Side-chain swaps in a minibinder against an SRPBCC domain

The binder covers an exposed strand and the neighboring helix of an SRPBCC domain-containing protein from Bacteroidota. Its third strand pairs with the target strand, and its first helix rests alongside. All structures and binding effects here are inferred by computation rather than observed.

Target sequence: MKEKFVIQVLLKTSAKVLESKISTPAGLGEWFCEDVNEREGHYFFKWDNHEEKAALLAHKPFQFIRFKWSEDEENNLDTFFEIATEKDALTSNITLVITDFSYPEDKDNSVMMWEQQIVKLRRLIGS

Starting binder: GPNYKLSDALLAKIRKESTEFVLAKAAAHPGNYLSGEDILLVKDEDGNEVPAKLDYEAEKDEDGEPEILYLVITIIERN

Folding the sequences together gives this model.
């Protein structure tokens, strides 16, 4: 059974800049993976030698974008992955909230991948 | 999805306690720059301890006050 995990990232950025990087194929291709193509609500995320397909489940601009890995759909798993944003009440800081699912034996690798992607995102949006 | 274990309220509490923890650690640190990893146990509304893995960088500003440069909080749902 896959287990849910959440990663929260405190970022010093504007909501507009962050939205452009998380809610478009071109934006995601700059940090999440190496290239992204989208066709009719299906996202094709590419790394080096492999490609993963996901369906867009929902997108509310400046709130969240949620996907379903096609492999999980084929296996009838009740999963998703989501990138959400939350504005800090007292500052211009944004909290990025990532929700994902993995098997217990894959959890450390899944978290490590997100951490590496977050490093790339920080470099992309920071000066 | 279901949020009966990782509710918005719990996530906000974890952010607050994690931020306070890192700032306090940076303030007590003898240098002007601190990086580290820690596990913080945060109680939910039912008293369950929820582990949060912290990865962080902090520094002291010109006035010697701590400021967080980077904080990533990883939380795993318990079933």
């Amino acid at each position: 059974m896959k287990e849910k995990f959440v990663i929260q990232v405190l970022l010093k950025t504007s909501a507009k800049v962050l939205e452009s990087k998380i809610s478009t194929p071109a934006g995601l291709g700059e940090w999440f993976c190496e290239d992204v193509n989208e066709r009719e609500g299906h996202y094709f995320f590419k790394w080096d030698n492999h490609e993963e397909k996901a369906a867009l489940l929902a997108h509310k601009p400046f709130q969240f974008i949620r996907f379903k890995w096609s492999e999980d759909e084929e296996n009838n798993l009740d999963t998703f992955f989501e990138i959400a944003t939350e504005k800090d009440a007292l500052t211009s800081n944004i909290t990025l909230v990532i929700t994902d699912f993995s098997y217990p034996e894959d959890k450390d690798n899944s978290v490590m991948m997100w951490e590496q992607q977050i490093v790339k995102l920080r470099r992309l949006i920071g000066s | 999805g279901p949020n009966y274990k990782l509710s918005d309220a719990l996530l906000a509490k974890i952010r607050k306690e994690s931020t306070e923890f890192v700032l306090a650690k940076a303030a007590a640190h003898p240098g002007n720059y601190l990086s580290g990893e820690d596990i913080l146990l945060v109680k939910d509304e039912d008293g369950n301890e929820v582990p949060a893995k912290l990865d962080y960088e902090a520094e002291k500003d010109e006035d010697g006050e701590p400021e967080i440069l980077y904080l990533v909080i990883t939380i795993i749902e318990r079933n």

Residues are the binder's unless marked as the target's. Each candidate is compared with the parent sequence, the best design so far, and only an improvement is carried forward.

L11 touches target V6 and Q8, and L71 touches target L10. Does L11M+L71F leave affinity intact? No, predicted affinity drops. F71 keeps the leucine's contacts, while M11 loses target Q8, a possible cause.

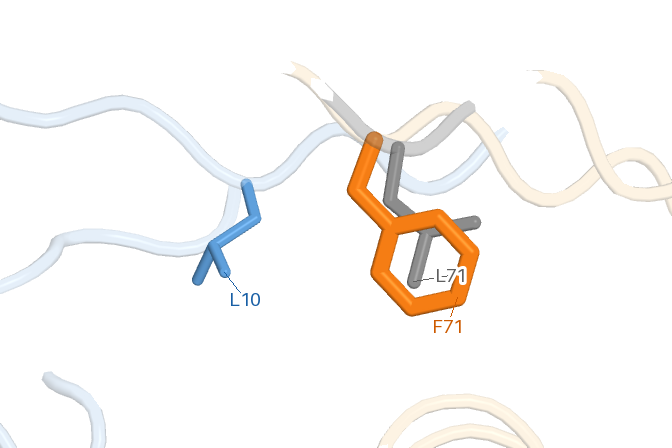
L71F beside target L10, with the old side chain gray, the new one orange and the target blue. Throughout, dashed lines are the polar contacts of just the one model drawn; the text counts only contacts that most of the models share.

R15 contacts target Q8, L10 and T95 and forms a salt bridge with target E86, while T74 meets target I7 and V111. Does R15T+T74Y weaken or strengthen the association? It is predicted to weaken it. T15 keeps only the hydrogen bond to target Q8, and Y74 reaches target E115, which loses its bridge to K53. The two missing charge pairs may explain the decline.

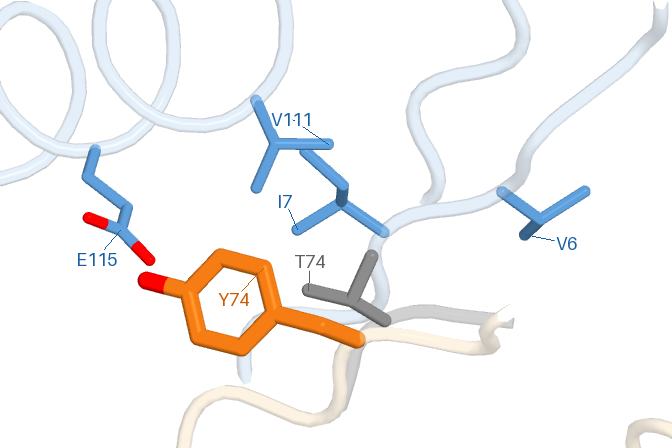
T74Y among target V6, I7, V111 and E115.

I14 grazes target Q8, and I73 lies against it. Is I14N+I73S an improvement or a regression? Neither, as modelled binding is on par. S73 gives up side-chain packing but retains the backbone hydrogen bond, which may matter more here.

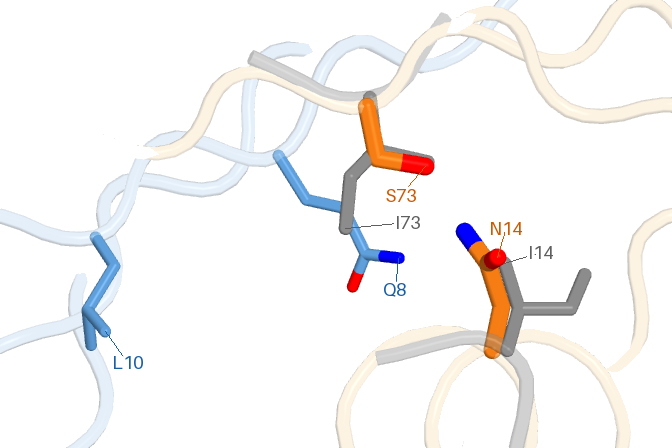
I73S and I14N near target Q8 and L10.

R15 and K53 pair with target E86 and E115, while Y70 and L71 touch target R122 and L10. With R15E+K53R+Y70E+L71E, does the binder hold on any differently? Yes, its predicted hold is far weaker. No reliable pose emerges, though repulsion between E15 and target E86 could contribute.

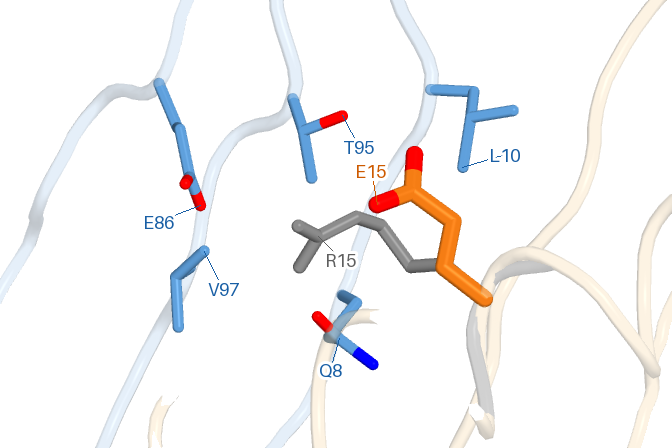
R15E laid onto the parent's pose, with target Q8, L10, E86, T95 and V97.

L11 and R15 both meet target Q8, E67 pairs with target K12, and P2 has no lasting contact. Does affinity survive P2A+L11G+R15L+E67I? No, computed affinity falls sharply. The binder cannot be placed with confidence, but glycine may loosen the helix, and two salt bridges become impossible.

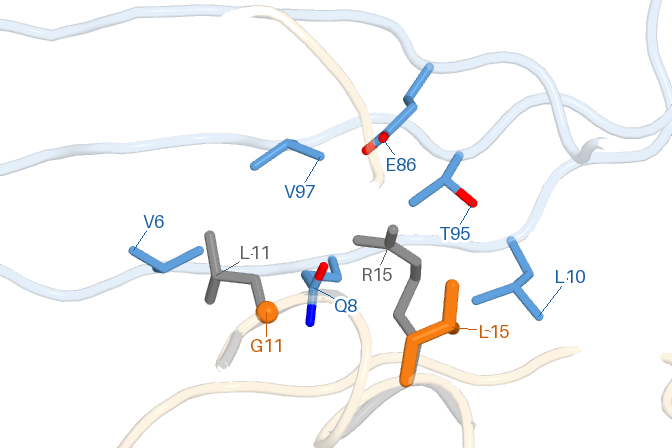
R15L and L11G laid onto the parent's pose, with target V6, Q8, L10 and E86.

On the third strand, Y70 rests on target R122 and V72 on target V9. Does Y70F+V72M weaken or strengthen the association? It greatly strengthens it in the prediction, and this becomes the parent sequence. F70 touches target V9, L11, I118 and R122, M72 reaches target I7, V9, E115 and I118, and E57 bridges to target R122. Together the nonpolar side chains seem to fill the groove between the target's strand and helix.

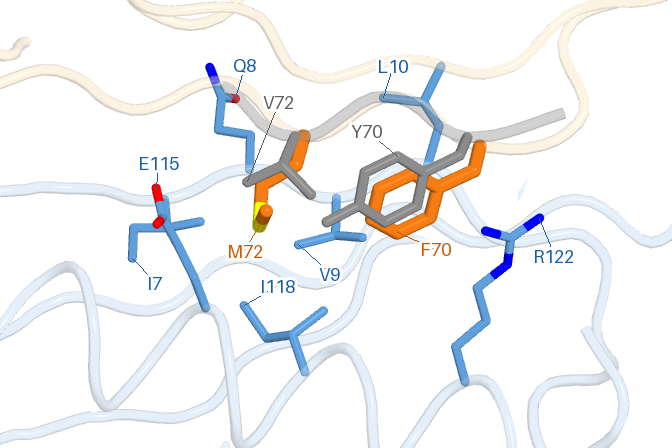
V72M and Y70F with target I7, V9, E115, I118 and R122.

F70 and M72 now occupy that groove, while R15 and E67 pair with target E86 and K12. Is R15S+E67D+F70W+M72K an improvement or a regression? A large predicted regression. D67 keeps its bridge and K72 takes over target E115 from K53, but S15 loses target E86, and neither W70 nor K72 touches target I118. Charge probably substitutes poorly for nonpolar packing.

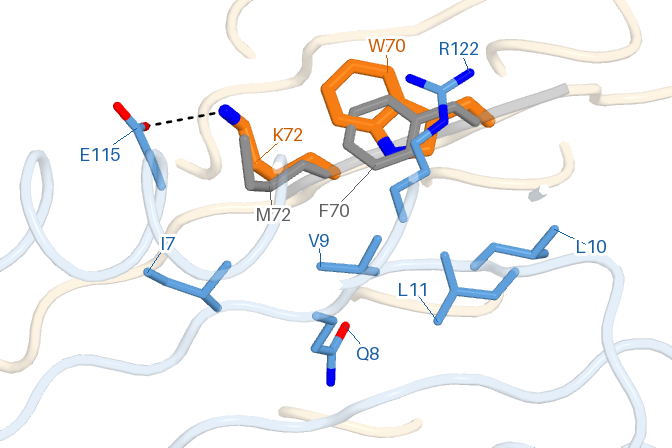
M72K and F70W with target I7, V9, L11, E115 and R122.

F70 sits in the groove, T19 brushes target L10, R78 lies near target K107, and N32 has no stable contact. Does T19R+N32D+F70Y+R78K change the binder's hold? Yes, the modelled hold loosens. Y70 loses target L11 and I118, perhaps because its hydroxyl suits them poorly, although the other swaps may contribute.

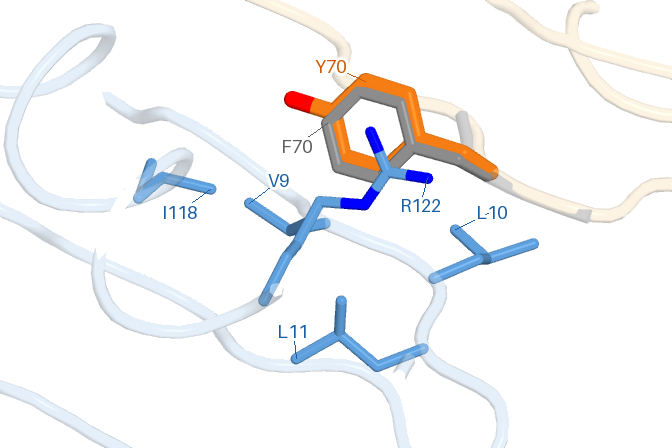
F70Y with target V9, L10, L11, I118 and R122.

L11 touches target V6 and shares target Q8 with I73. Does L11Y+I73Q leave affinity intact? No, it is expected to drop. Both new residues keep the old contacts, but L6 loses target V6, L71 stops packing against target L10, and I75 loses its backbone bond to target V6, suggesting a disturbed fit nearby.

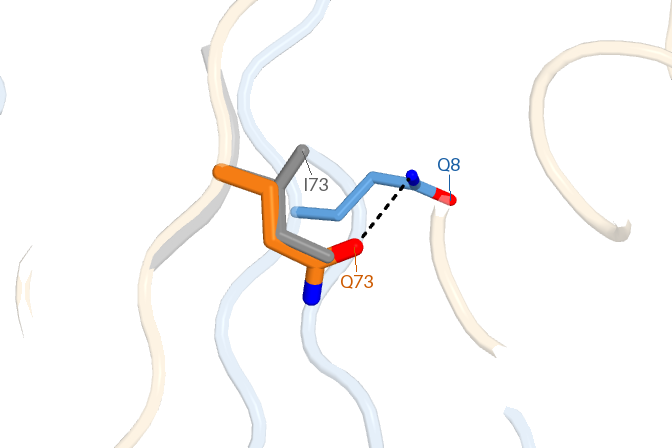
I73Q beside target Q8.

L71 and I73 meet target L10 and Q8 through both backbone and side chain. Does L71E+I73Q weaken or strengthen the association? It severely weakens the predicted association, leaving no trustworthy pose. Since the previous candidate still docks with Q73, suspicion falls on placing a charge against target L10.

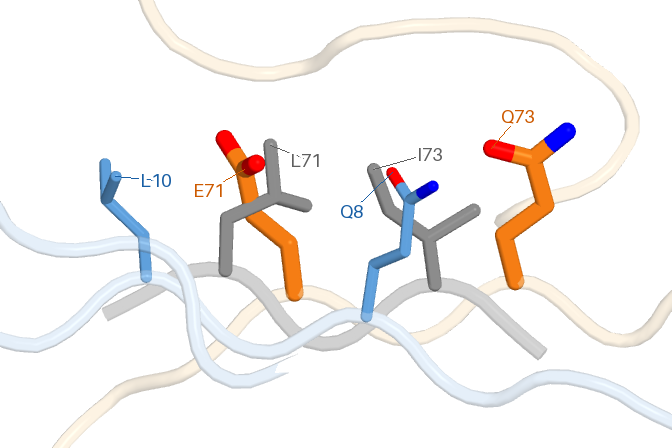
L71E and I73Q opposite target Q8 and L10.

L11 and R15 contact target Q8, F70 fills the groove, and the I75 backbone pairs with target V6. Is L11F+R15H+F70V+I75S an improvement or a regression? A steep regression in computed binding. H15 hydrogen-bonds to target T95 but lacks the salt bridge, and V70 keeps only target R122. The losses plausibly add up.

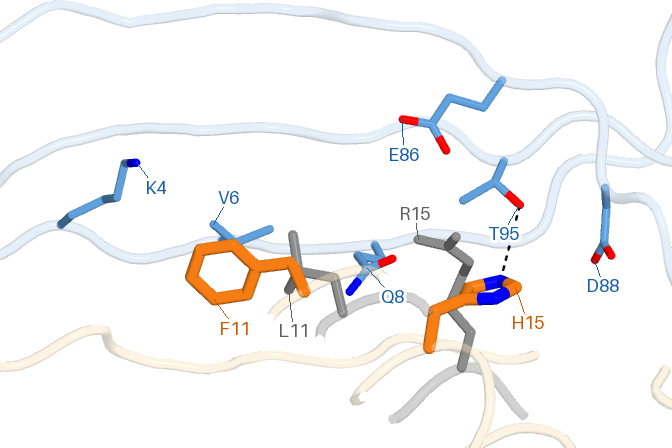
R15H and L11F with target V6, Q8, E86 and T95.

L11 lies against target V6 and Q8, and F70 against target V9, L11, I118 and R122. With L11N+F70H, does the binder hold on any differently? Not really, according to the prediction. N11 keeps target V6, while H70 trades the nonpolar contacts for a hydrogen bond to target R122, which may compensate.

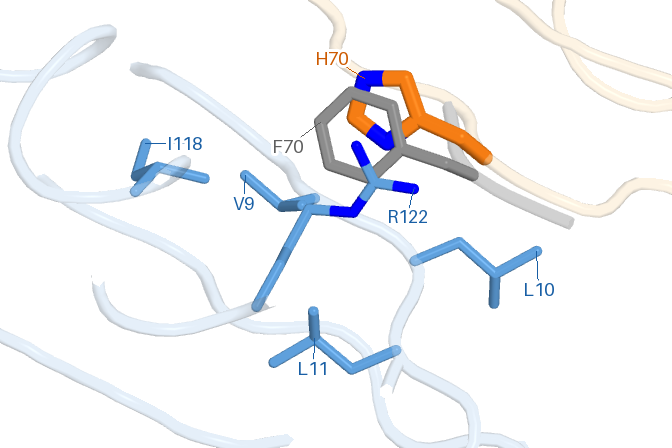
F70H with target V9, L10, L11, I118 and R122.

L11 and R15 meet target Q8, L71 pairs with target L10, and M72 lines the groove. Does L11T+R15Y+L71H+M72H preserve affinity? No, predicted affinity plunges. The binder docks differently, with H71 pairing with target Q8 and H72 moving to target F5, K107 and V111. The strand appears to slip into a less favorable register.

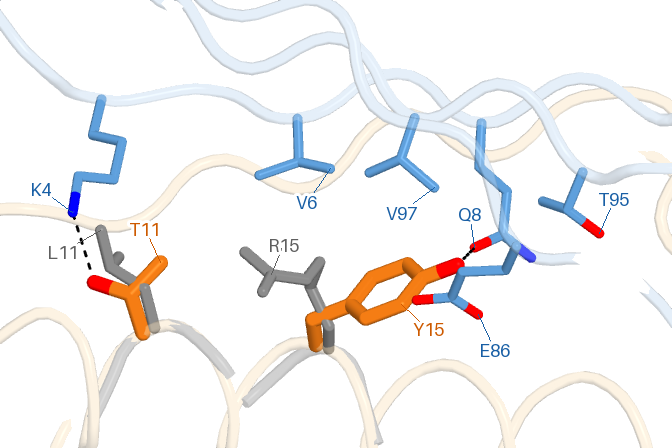
R15Y and L11T with target K4, V6, Q8 and E86, the parent laid onto the new pose.

L6 touches target K4 and V6, and I76 touches target F5 and K107. Does L6R+I76V weaken or strengthen the association? It strengthens the modelled association, and both swaps enter the parent sequence. Neither new residue keeps a steady contact and two backbone pairings disappear, while T19 gains target L90 and I68 gains target L10 and N93. The contacts do not clearly explain the gain.

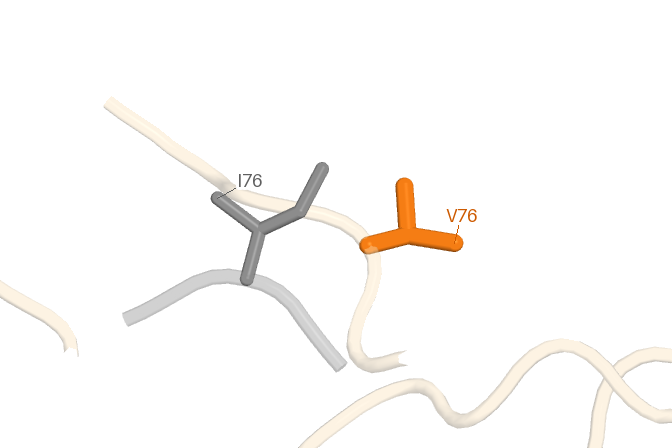
I76V, with the parent laid onto the new pose.

T19 now touches target L90 and K53 pairs with target E115, whereas N3 and L54 lack regular partners. Is N3K+T19V+K53S+L54I an improvement or a regression? Neither, with predicted binding about level. V19 keeps its contact and S53 loses the bridge, which therefore looks dispensable here.

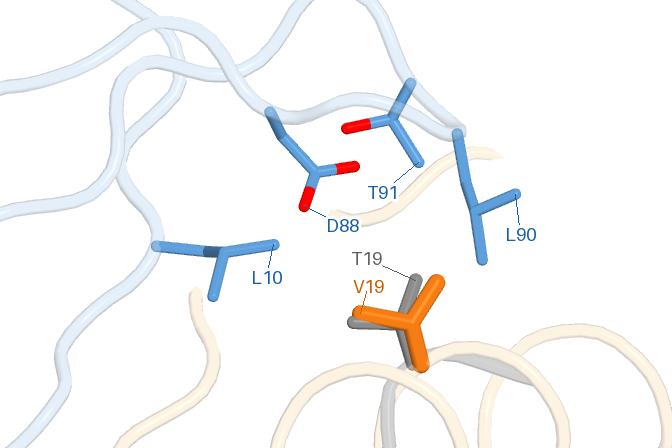
T19V with target L10, D88, L90 and T91.

I75 only skims target K107, and S7 makes no lasting contact. Does S7T+I75A change the binder's hold? Not really, as the computed hold is much the same. A75 just brushes target V6, suggesting that the larger side chain adds little.

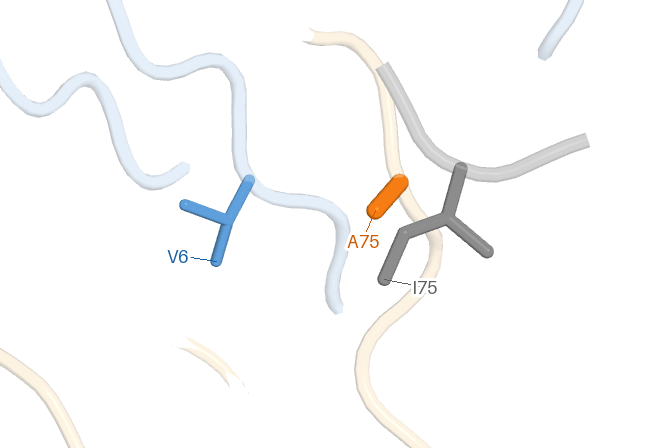
I75A beside target V6.

R6, S7 and D46 have no steady partners, and I75 still skims target K107. Does R6L+S7T+D46N+I75A leave affinity unchanged? No, predicted affinity increases, and all four swaps are kept. L6 settles against target K4, F5 and V6, A75 pairs with the backbone of target V6, and T74 hydrogen-bonds to target E115. Since S7T+I75A alone is neutral, the restored leucine is a likely contributor, though its effect cannot be separated from D46N.

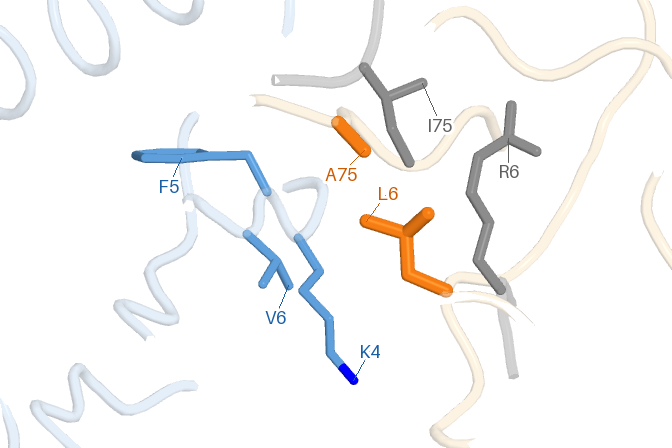
R6L and I75A with target K4, F5 and V6.

This candidate is the best overall. It differs from the start by S7T+D46N+Y70F+V72M+I75A+I76V and is predicted to bind far better, with a confidently modelled interface.

Final binder: GPNYKLTDALLAKIRKESTEFVLAKAAAHPGNYLSGEDILLVKDENGNEVPAKLDYEAEKDEDGEPEILFLMITAVERN

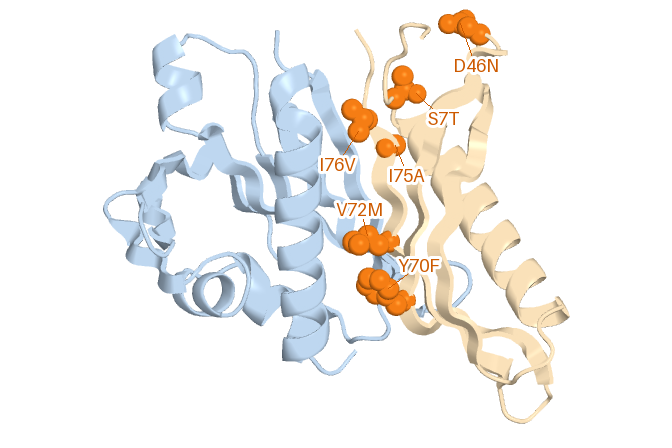
The final complex, with the target pale blue, the binder pale orange and side chains that differ from the start as orange spheres.

The predictions favor a binder whose backbone at positions 71, 73, 75 and 77 pairs with target L10, Q8, V6 and K4. Nonpolar F70 and M72 together suit the groove around target I118, although histidine at 70 is tolerated alongside N11. Leucines at 6, 11 and 71 cover the target strand, arginine at 15 reaches target Q8 and E86, and position 75 can be small. Replacing R15 or L71, or putting lysine or histidine at 72, always accompanies weaker predicted binding and is best avoided, though each was tried only with other swaps.